Ranking minibinder variants against an Sm domain protein

The target, an Sm domain-containing protein from the TACK group: MSEDGIASQLLQESVGKIVLVKLKGRRSVKGKIKGFDKQMNIVITEATEVIEQQSNNNDNSEKGKGQEQETQVGDALIRGDNVITIAVL

The starting 92-residue minibinder: LSEIEKLFKKFEGLSDEEMTKMLNDFFKKKAKGMSFKEQLALALEIMDAFADYAEEKEEKGEPLDVNLLIAKIEEKNGEPDIRFVVAPKKKQ

Folding the sequences together gives this model.
């Protein structure tokens, strides 16, 4: 049984870097990765929650308030079962 | 976007290593001649499309957290260096 997953190796190399994590429910968290475990539970510092919206009502060319909403969260623990993608910036 | 969706449909039946190779080959081919800003946008678009694909599978009652898509985005001497990894979260 191997405990050395390639995802874990990439995340270990990325501690201290800025990441963008996409979660279930079209949510994202951006911040500096502080740590993680083998279940991909991730601690992110200086985190902001980014809300992705795709409005098909043709009002997006007008100033959509809250569509670029970034909510500062501070430190965040991301459950591994909610993680879909990780971009290590 | 349709091209990216076709790529994800080819993932069915492939190992994580095969998906990783296919995705990276696809990205390298599409990224030729792109600036770093354009490559970053393409990489994020791919990740958005994967997230949509994963949600579509959830609506069909299939397990969603079998695979994790990771992109490592770096800049070396002004040159972009973006690679992808498809991996199981914890099922191996």
């Amino acid at each position: 049984m191997s405990e050395d997953g390639i995802a874990s190796q990439l995340l270990q190399e990325s501690v201290g870097k800025i990441v963008l994590v996409k979660l279930k429910g079209r949510r994202s968290v951006k911040g500096k990765i502080k740590g993680f475990d083998k279940q991909m539970n991730i601690v992110i510092t200086e985190a902001t929650e980014v809300i992705e919206q795709q409005s098909n009502n043709n009002d997006n060319s007008e100033k959509g308030k809250g569509q670029e909403q970034e909510t500062q969260v501070g430190d965040a623990l991301i459950r591994g079962d909610n993680v879909i993608t990780i971009a290590v910036l | 976007l349709s091209e990216i969706e076709k790529l994800f449909k080819k993932f069915e039946g492939l190992s994580d290593e095969e998906m990783t190779k296919m995705l990276n080959d696809f990205f390298k081919k599409k990224a030729k001649g792109m600036s770093f800003k354009e490559q970053l946008a393409l990489a994020l678009e791919i990740m958005d499309a994967f997230a949509d694909y994963a949600e579509e599978k959830e609506e069909k009652g299939e397990p969603l957290d079998v695979n994790l898509l990771i992109a490592k985005i770096e800049e070396k001497n002004g040159e972009p260096d973006i690679r992808f990894v498809v991996a199981p979260k914890k099922k191996q």

The site centres on the target strand from Ile84 to Val88, which pairs backbone to backbone with the binder's first strand. The binder's third helix rests against this stretch and forms salt bridges with target Lys22 and Arg26, while side chains from both binder strands meet the target's N-terminal helix. All structures and outcomes here are computed, and none has been confirmed by experiment. Each candidate is made from the incumbent, the best design so far, and its mutations carry forward only if it ranks higher.

Q: True or false: the Asp16Ala, Glu17Lys, Lys91Leu candidate and the starting design are predicted to bind about equally?

A: False; the candidate is predicted to bind better and becomes the incumbent. None of the old residues holds a steady target contact. In the binder's tail, Leu91 now packs against target Asp4, Ser8, Phe36, Lys38 and Met40, and its backbone hydrogen-bonds to that of Lys38. In the second helix, binder Ala16 and Lys17 meet target Glu3. Leucine plausibly suits its partly hydrophobic patch, but no single mutation can take the credit.

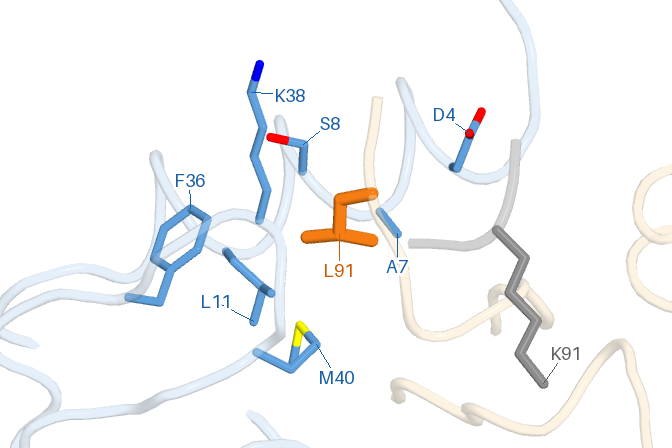
Lys91Leu near target Phe36, Lys38 and Met40, with the old binder laid onto the new pose, the old side chain gray, the new one orange and target residues blue. In every panel, a dashed line is a polar contact in that particular model; the text goes by what most predictions agree on, which may be fewer bonds.

Q: Does Phe50Met make predicted binding better or worse than the incumbent's?

A: Worse. Phe50, in the binder's third helix, rests on target Ile84, whereas methionine meets Thr85 instead. Binder Leu69 also loses its backbone bond to target Ile84, so the ring may help steady the strand pairing.

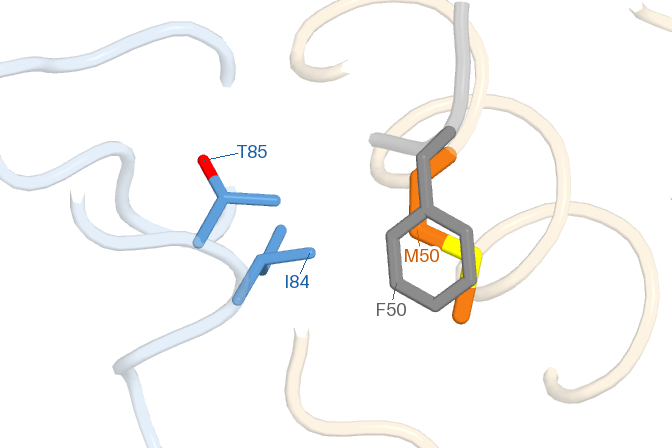
Phe50Met beside target Ile84 and Thr85.

Q: Would you expect Glu55Gln, Leu68Met and Val86Ser together to hold the target more firmly?

A: No, less firmly, by prediction. In the incumbent, Glu55 contacts target Lys24, Gly25 and Ile84, Leu68 lies against target Met40 and Ile86, and Val86 grazes target Glu3. The candidate cannot be placed reliably, so its contacts offer no explanation.

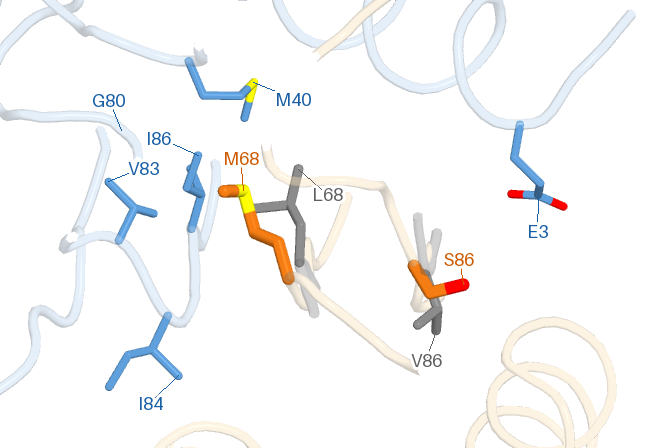
Leu68Met and Val86Ser with target Glu3, Met40 and Ile86.

Q: True or false: Lys90Ser leaves predicted binding about equal to the incumbent's?

A: True. Either residue in this binder loop only brushes target Asp4 and Lys38, so little seems to be at stake. The incumbent keeps Lys90.

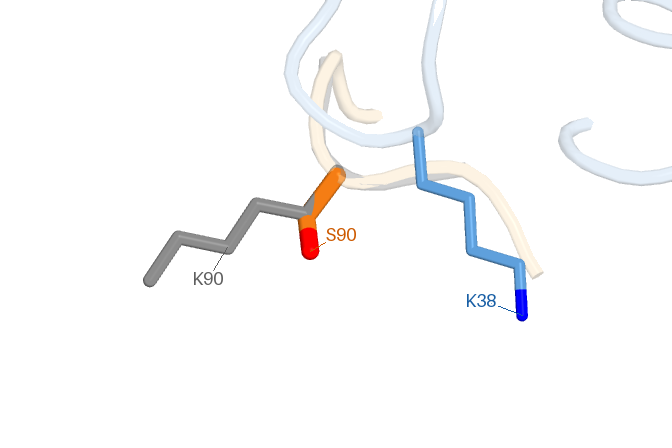
Lys90Ser near target Lys38.

Q: Is modelled binding better or worse with Leu69Ser?

A: Far worse. Binder Leu69 pairs its backbone with target Ile84 and Ile86, and the candidate has no dependable pose. Serine has the same backbone groups but may support the strand less well.

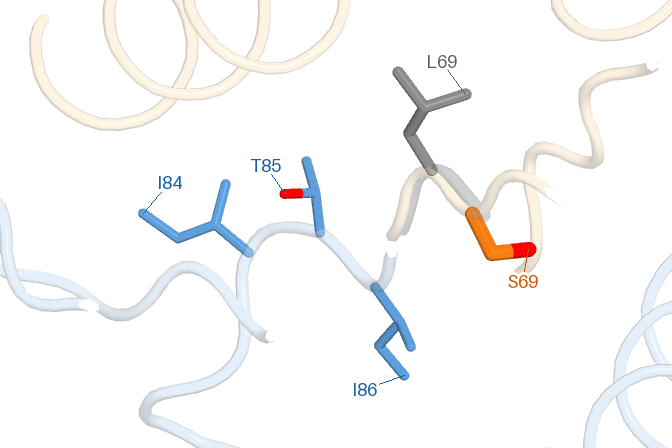
Leu69Ser alongside target Ile84, Thr85 and Ile86.

Q: Do you think Ile73Val gives a firmer predicted hold?

A: No, about as firm, and Ile73 stays. Both residues make the same backbone bond from the binder's first strand to target Val88, consistent with both being branched, hydrophobic strand formers.

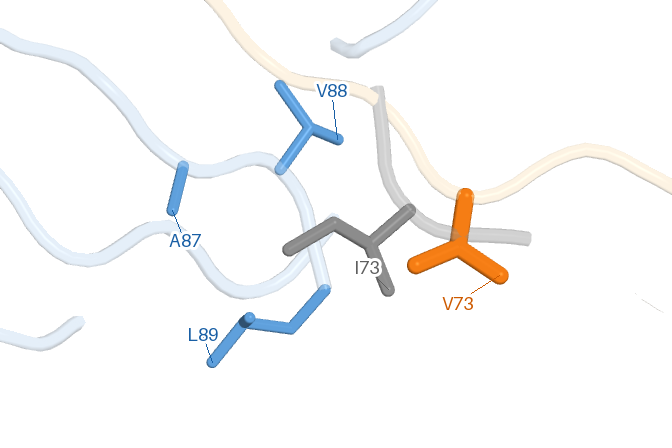
Ile73Val beside target Ala87, Val88 and Leu89.

Q: True or false: the Leu40Lys candidate and the incumbent are expected to bind about equally?

A: False; predicted binding is far better, making this the incumbent. Leu40, in the binder's third helix, has no steady target contact, and lysine only grazes target Leu89. Elsewhere, binder Glu59 gains a salt bridge to target Arg26 and binder Val85 reaches target Ile6. These modest changes do not explain so large a gain.

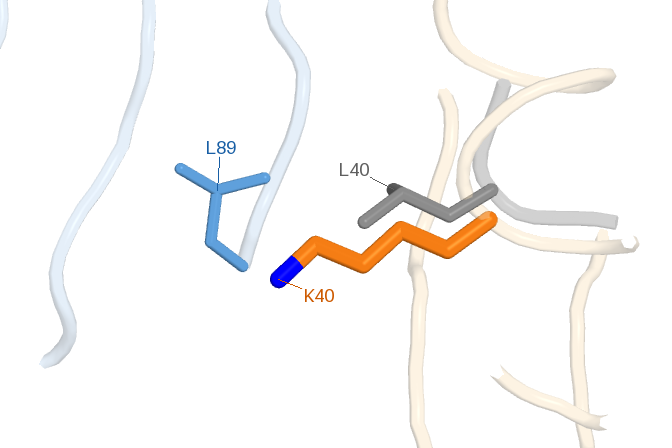
Leu40Lys near target Leu89.

Q: Does Lys17Tyr improve or worsen predicted binding?

A: It improves it, and Tyr17 joins the incumbent. Like the lysine, it packs against target Glu3, but its backbone now hydrogen-bonds to that residue too. Binder Val85 and Ala87 also settle against Glu3, suggesting a snugger fit at the start of the target helix, although binder Glu59 loses its salt bridge.

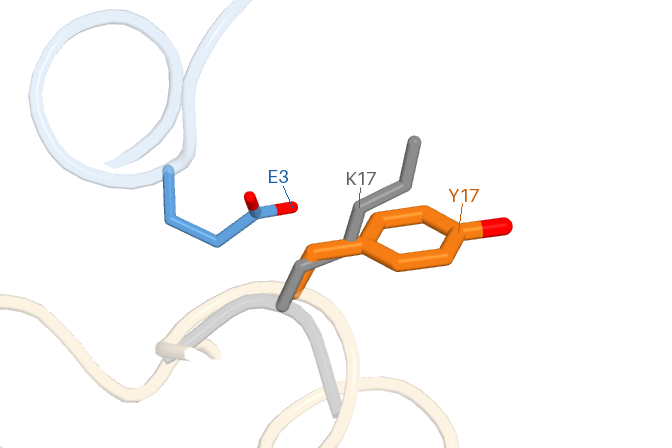
Lys17Tyr beside target Glu3.

Q: Would Ile73Lys leave the target more firmly bound in the model?

A: No, less firmly, as modelled. The backbone bond to target Val88 disappears, and lysine finds no lasting contact. Since valine preserves that bond, a long polar side chain may let this end of the binder strand fray.

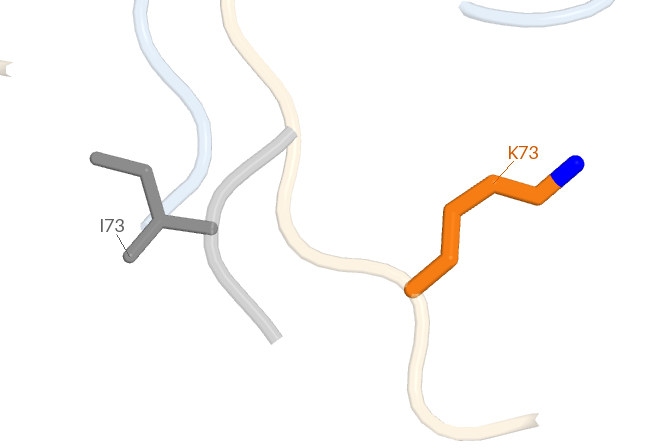
Ile73Lys, with the old binder laid onto the new pose.

Q: True or false: Gln92Phe leaves computed binding about the same?

A: False; it is predicted to be far worse. Gln92, the binder's last residue, packs against and hydrogen-bonds to target Asp4. Phenylalanine's ring cannot donate such a bond and finds no stable partner, while binder Leu91 also loses touch with Asp4.

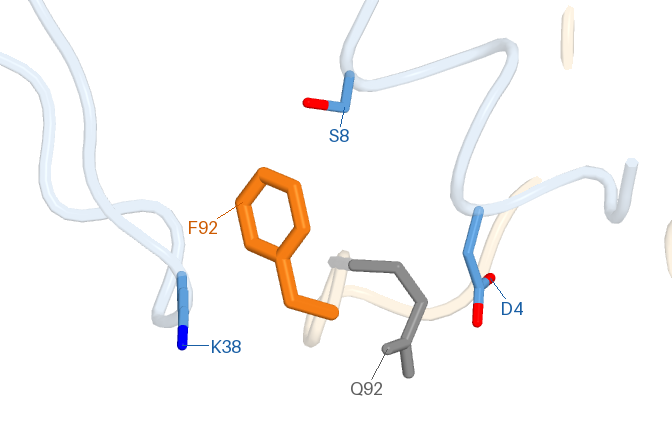
Gln92Phe with target Asp4, Ser8 and Lys38.

Q: Is predicted binding better or worse with Tyr17Lys, Lys72Arg and Gln92Glu?

A: Far worse. Binder Lys17 scarcely reaches target Glu3. On the first strand, Arg72 keeps lysine's contact with target Leu10 and salt bridge to Glu13, but loses Val88. Binder Glu92 lets go of target Asp4, perhaps through charge repulsion. Any of these could contribute.

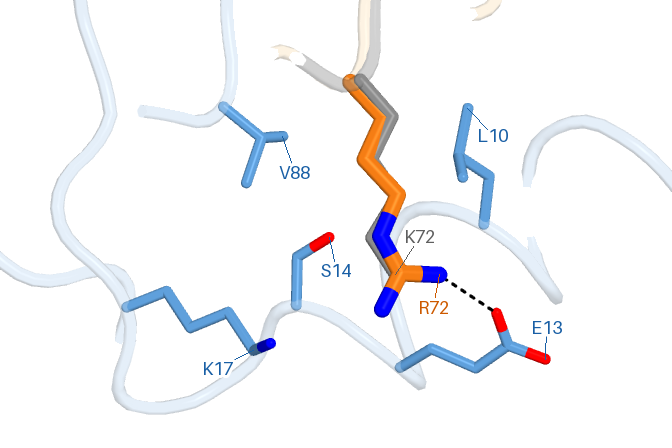
Lys72Arg among target Leu10, Glu13, Lys17 and Val88.

Q: Would you expect a firmer hold from Ala71Ile?

A: No, the predicted hold is far weaker. This first-strand position keeps its backbone bonds to target Ile86 and Val88 and adds packing against Ala87. However, binder Lys72 loses target Leu10, and binder Tyr17 loses its bond to target Glu3. The extra bulk may shift the binder.

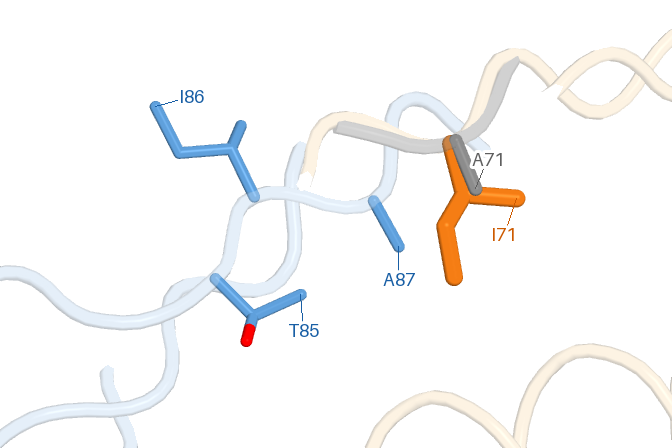
Ala71Ile beside target Thr85, Ile86 and Ala87.

Q: True or false: Tyr17Thr, Ala51Leu and Ile70Val together leave predicted binding about equal?

A: True, so the incumbent stands. Binder Thr17 still touches and hydrogen-bonds to target Glu3, and Leu51, like alanine, rests on target Ile84. The shorter Val70 keeps target Leu10 but gives up Ala7 and Leu11. Each mutation may be tolerated, or their effects may cancel.

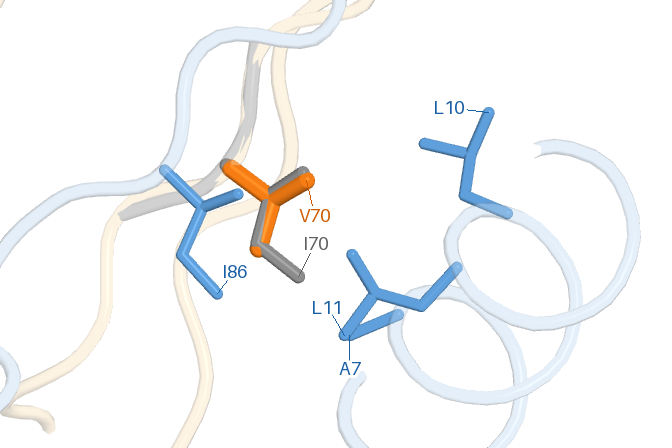
Ile70Val with target Ala7, Leu10, Leu11 and Ile86.

Q: Do Val86His, Pro88Asn and Gln92Tyr make modelled binding better or worse?

A: Far worse. Binder His86 packs against target Glu3, which valine only skims, and Asn88 trades proline's packing on target Asp4 for a backbone hydrogen bond. Tyr92 loses glutamine's hold on Asp4, while binder Ala16 and Tyr17 leave Glu3. The result echoes Gln92Phe, though the tyrosine is not tested alone.

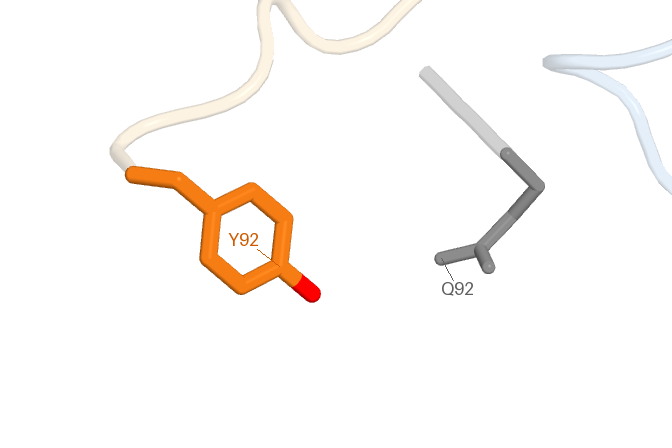
Gln92Tyr, with the old binder laid onto the new pose.

Q: Do you think Ala51Asp, Ile73Gln and Lys89Tyr give a firmer predicted hold?

A: No, a far weaker one. Binder Asp51 exchanges packing on target Ile84 for a salt bridge with Arg26, and Gln73 loses the backbone bond to target Val88. In the tail, Lys89 hydrogen-bonds to the backbone of target Gly80, Asp81 and Val83, whereas tyrosine bonds only to Asp81. The losses apparently outweigh the new bridge, but their shares are unknown.

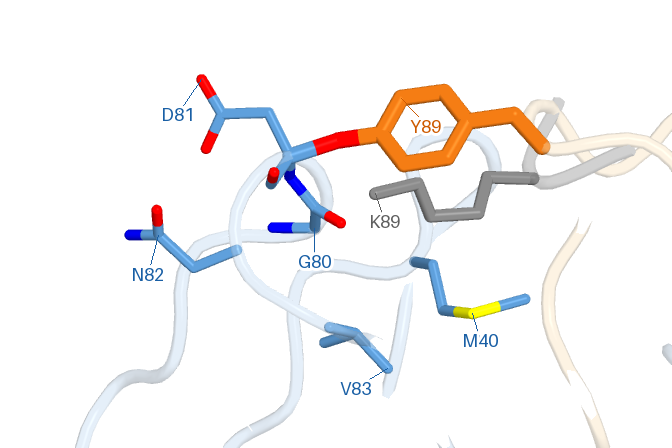
Lys89Tyr near target Met40, Gly80, Asp81 and Val83.

Q: True or false: the Leu69Lys candidate roughly matches the incumbent in predicted binding?

A: False; it ranks far worse. Lysine packs against target Ala7, Leu11, Met40 and Ile86, but leucine's backbone bonds to target Ile84 and Ile86 are gone. Taken with the serine result, this suggests that a polar residue here unsettles the strand pairing.

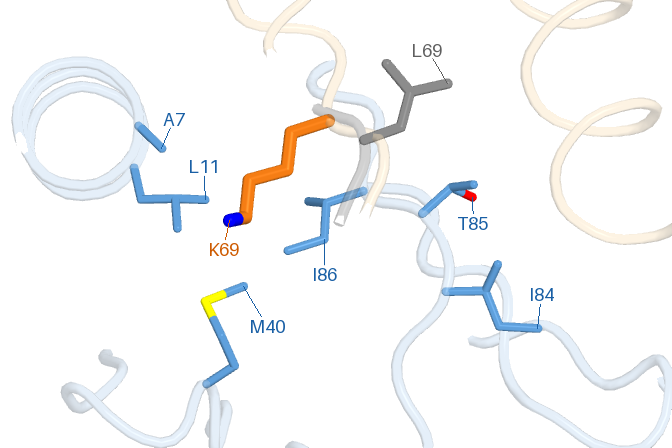
Leu69Lys with target Ala7, Leu11, Met40, Ile84 and Ile86.

Q: Is computed binding better or worse with Ala71Tyr?

A: Worse. Tyrosine reaches target Leu10 but forfeits alanine's backbone bonds to target Ile86 and Val88. As with isoleucine, a larger side chain seems hard to fit without disturbing other contacts.

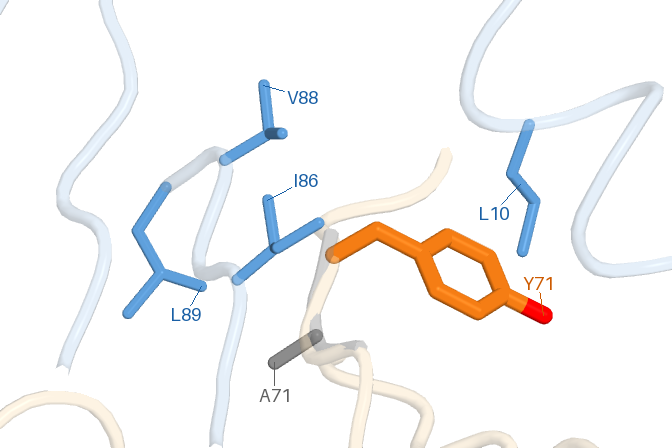
Ala71Tyr near target Leu10, Ile86 and Val88.

Q: Would you expect Ala87Tyr to hold the target more firmly?

A: No, far less firmly, by prediction. Ala87, on the binder's second strand, touches target Glu3. Tyrosine instead hydrogen-bonds to target Asp4 and the Lys38 backbone, and packs against Asp4, Ala7 and Met40. Binder Pro88 and Lys89 lose their packing on Asp4 and Met40 respectively, so the ring may displace its own neighbours.

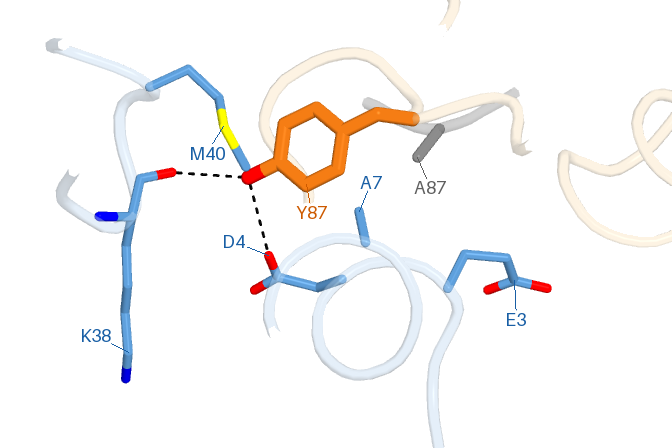
Ala87Tyr among target Glu3, Asp4, Ala7, Lys38 and Met40.

The best design overall is the Lys17Tyr candidate, which differs from the start by Asp16Ala, Glu17Tyr, Leu40Lys and Lys91Leu. It is predicted to bind far better than the start, and its interface is modelled with confidence.

Its sequence: LSEIEKLFKKFEGLSAYEMTKMLNDFFKKKAKGMSFKEQKALALEIMDAFADYAEEKEEKGEPLDVNLLIAKIEEKNGEPDIRFVVAPKKLQ

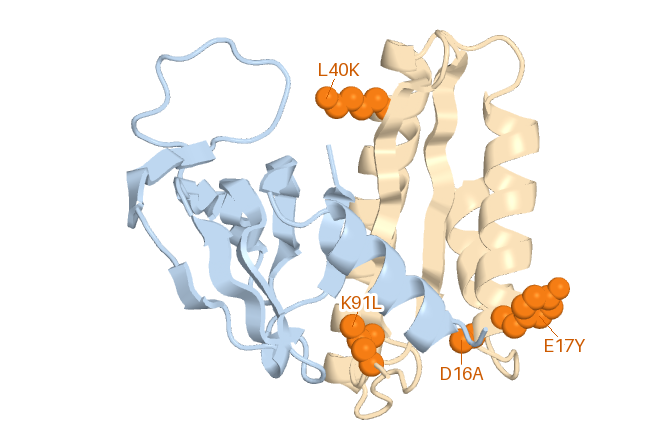
The final complex, with the target pale blue, the binder pale orange and side chains that differ from the start as orange spheres.

The predictions favor a binder whose first strand stays paired with target Ile84, Ile86 and Val88. That means leucine at binder position 69, a small alanine at 71, and isoleucine or valine at 73. Beside the strand, they prefer phenylalanine to methionine at binder position 50, against target Ile84. They also strongly prefer lysine to leucine at position 40, for reasons the contacts leave unclear.

Around the target helix and nearby loops, the favored binder has tyrosine at 17 against target Glu3, with threonine a possible alternative, and glutamine at 92 to hydrogen-bond with target Asp4. Hydrophobic Leu91 against target Phe36 and Met40, small Ala16 by target Glu3, and Lys89 bonding to the target's loop backbone also appear favorable, though only from combined mutations.

The predictions disfavor polar residues at binder positions 69 and 73, bulk at 71 and 87, and aromatic or probably acidic residues at 92. On this target, a larger side chain that adds contacts tends to rank lower when it disturbs the strand pairing or the tail's hold.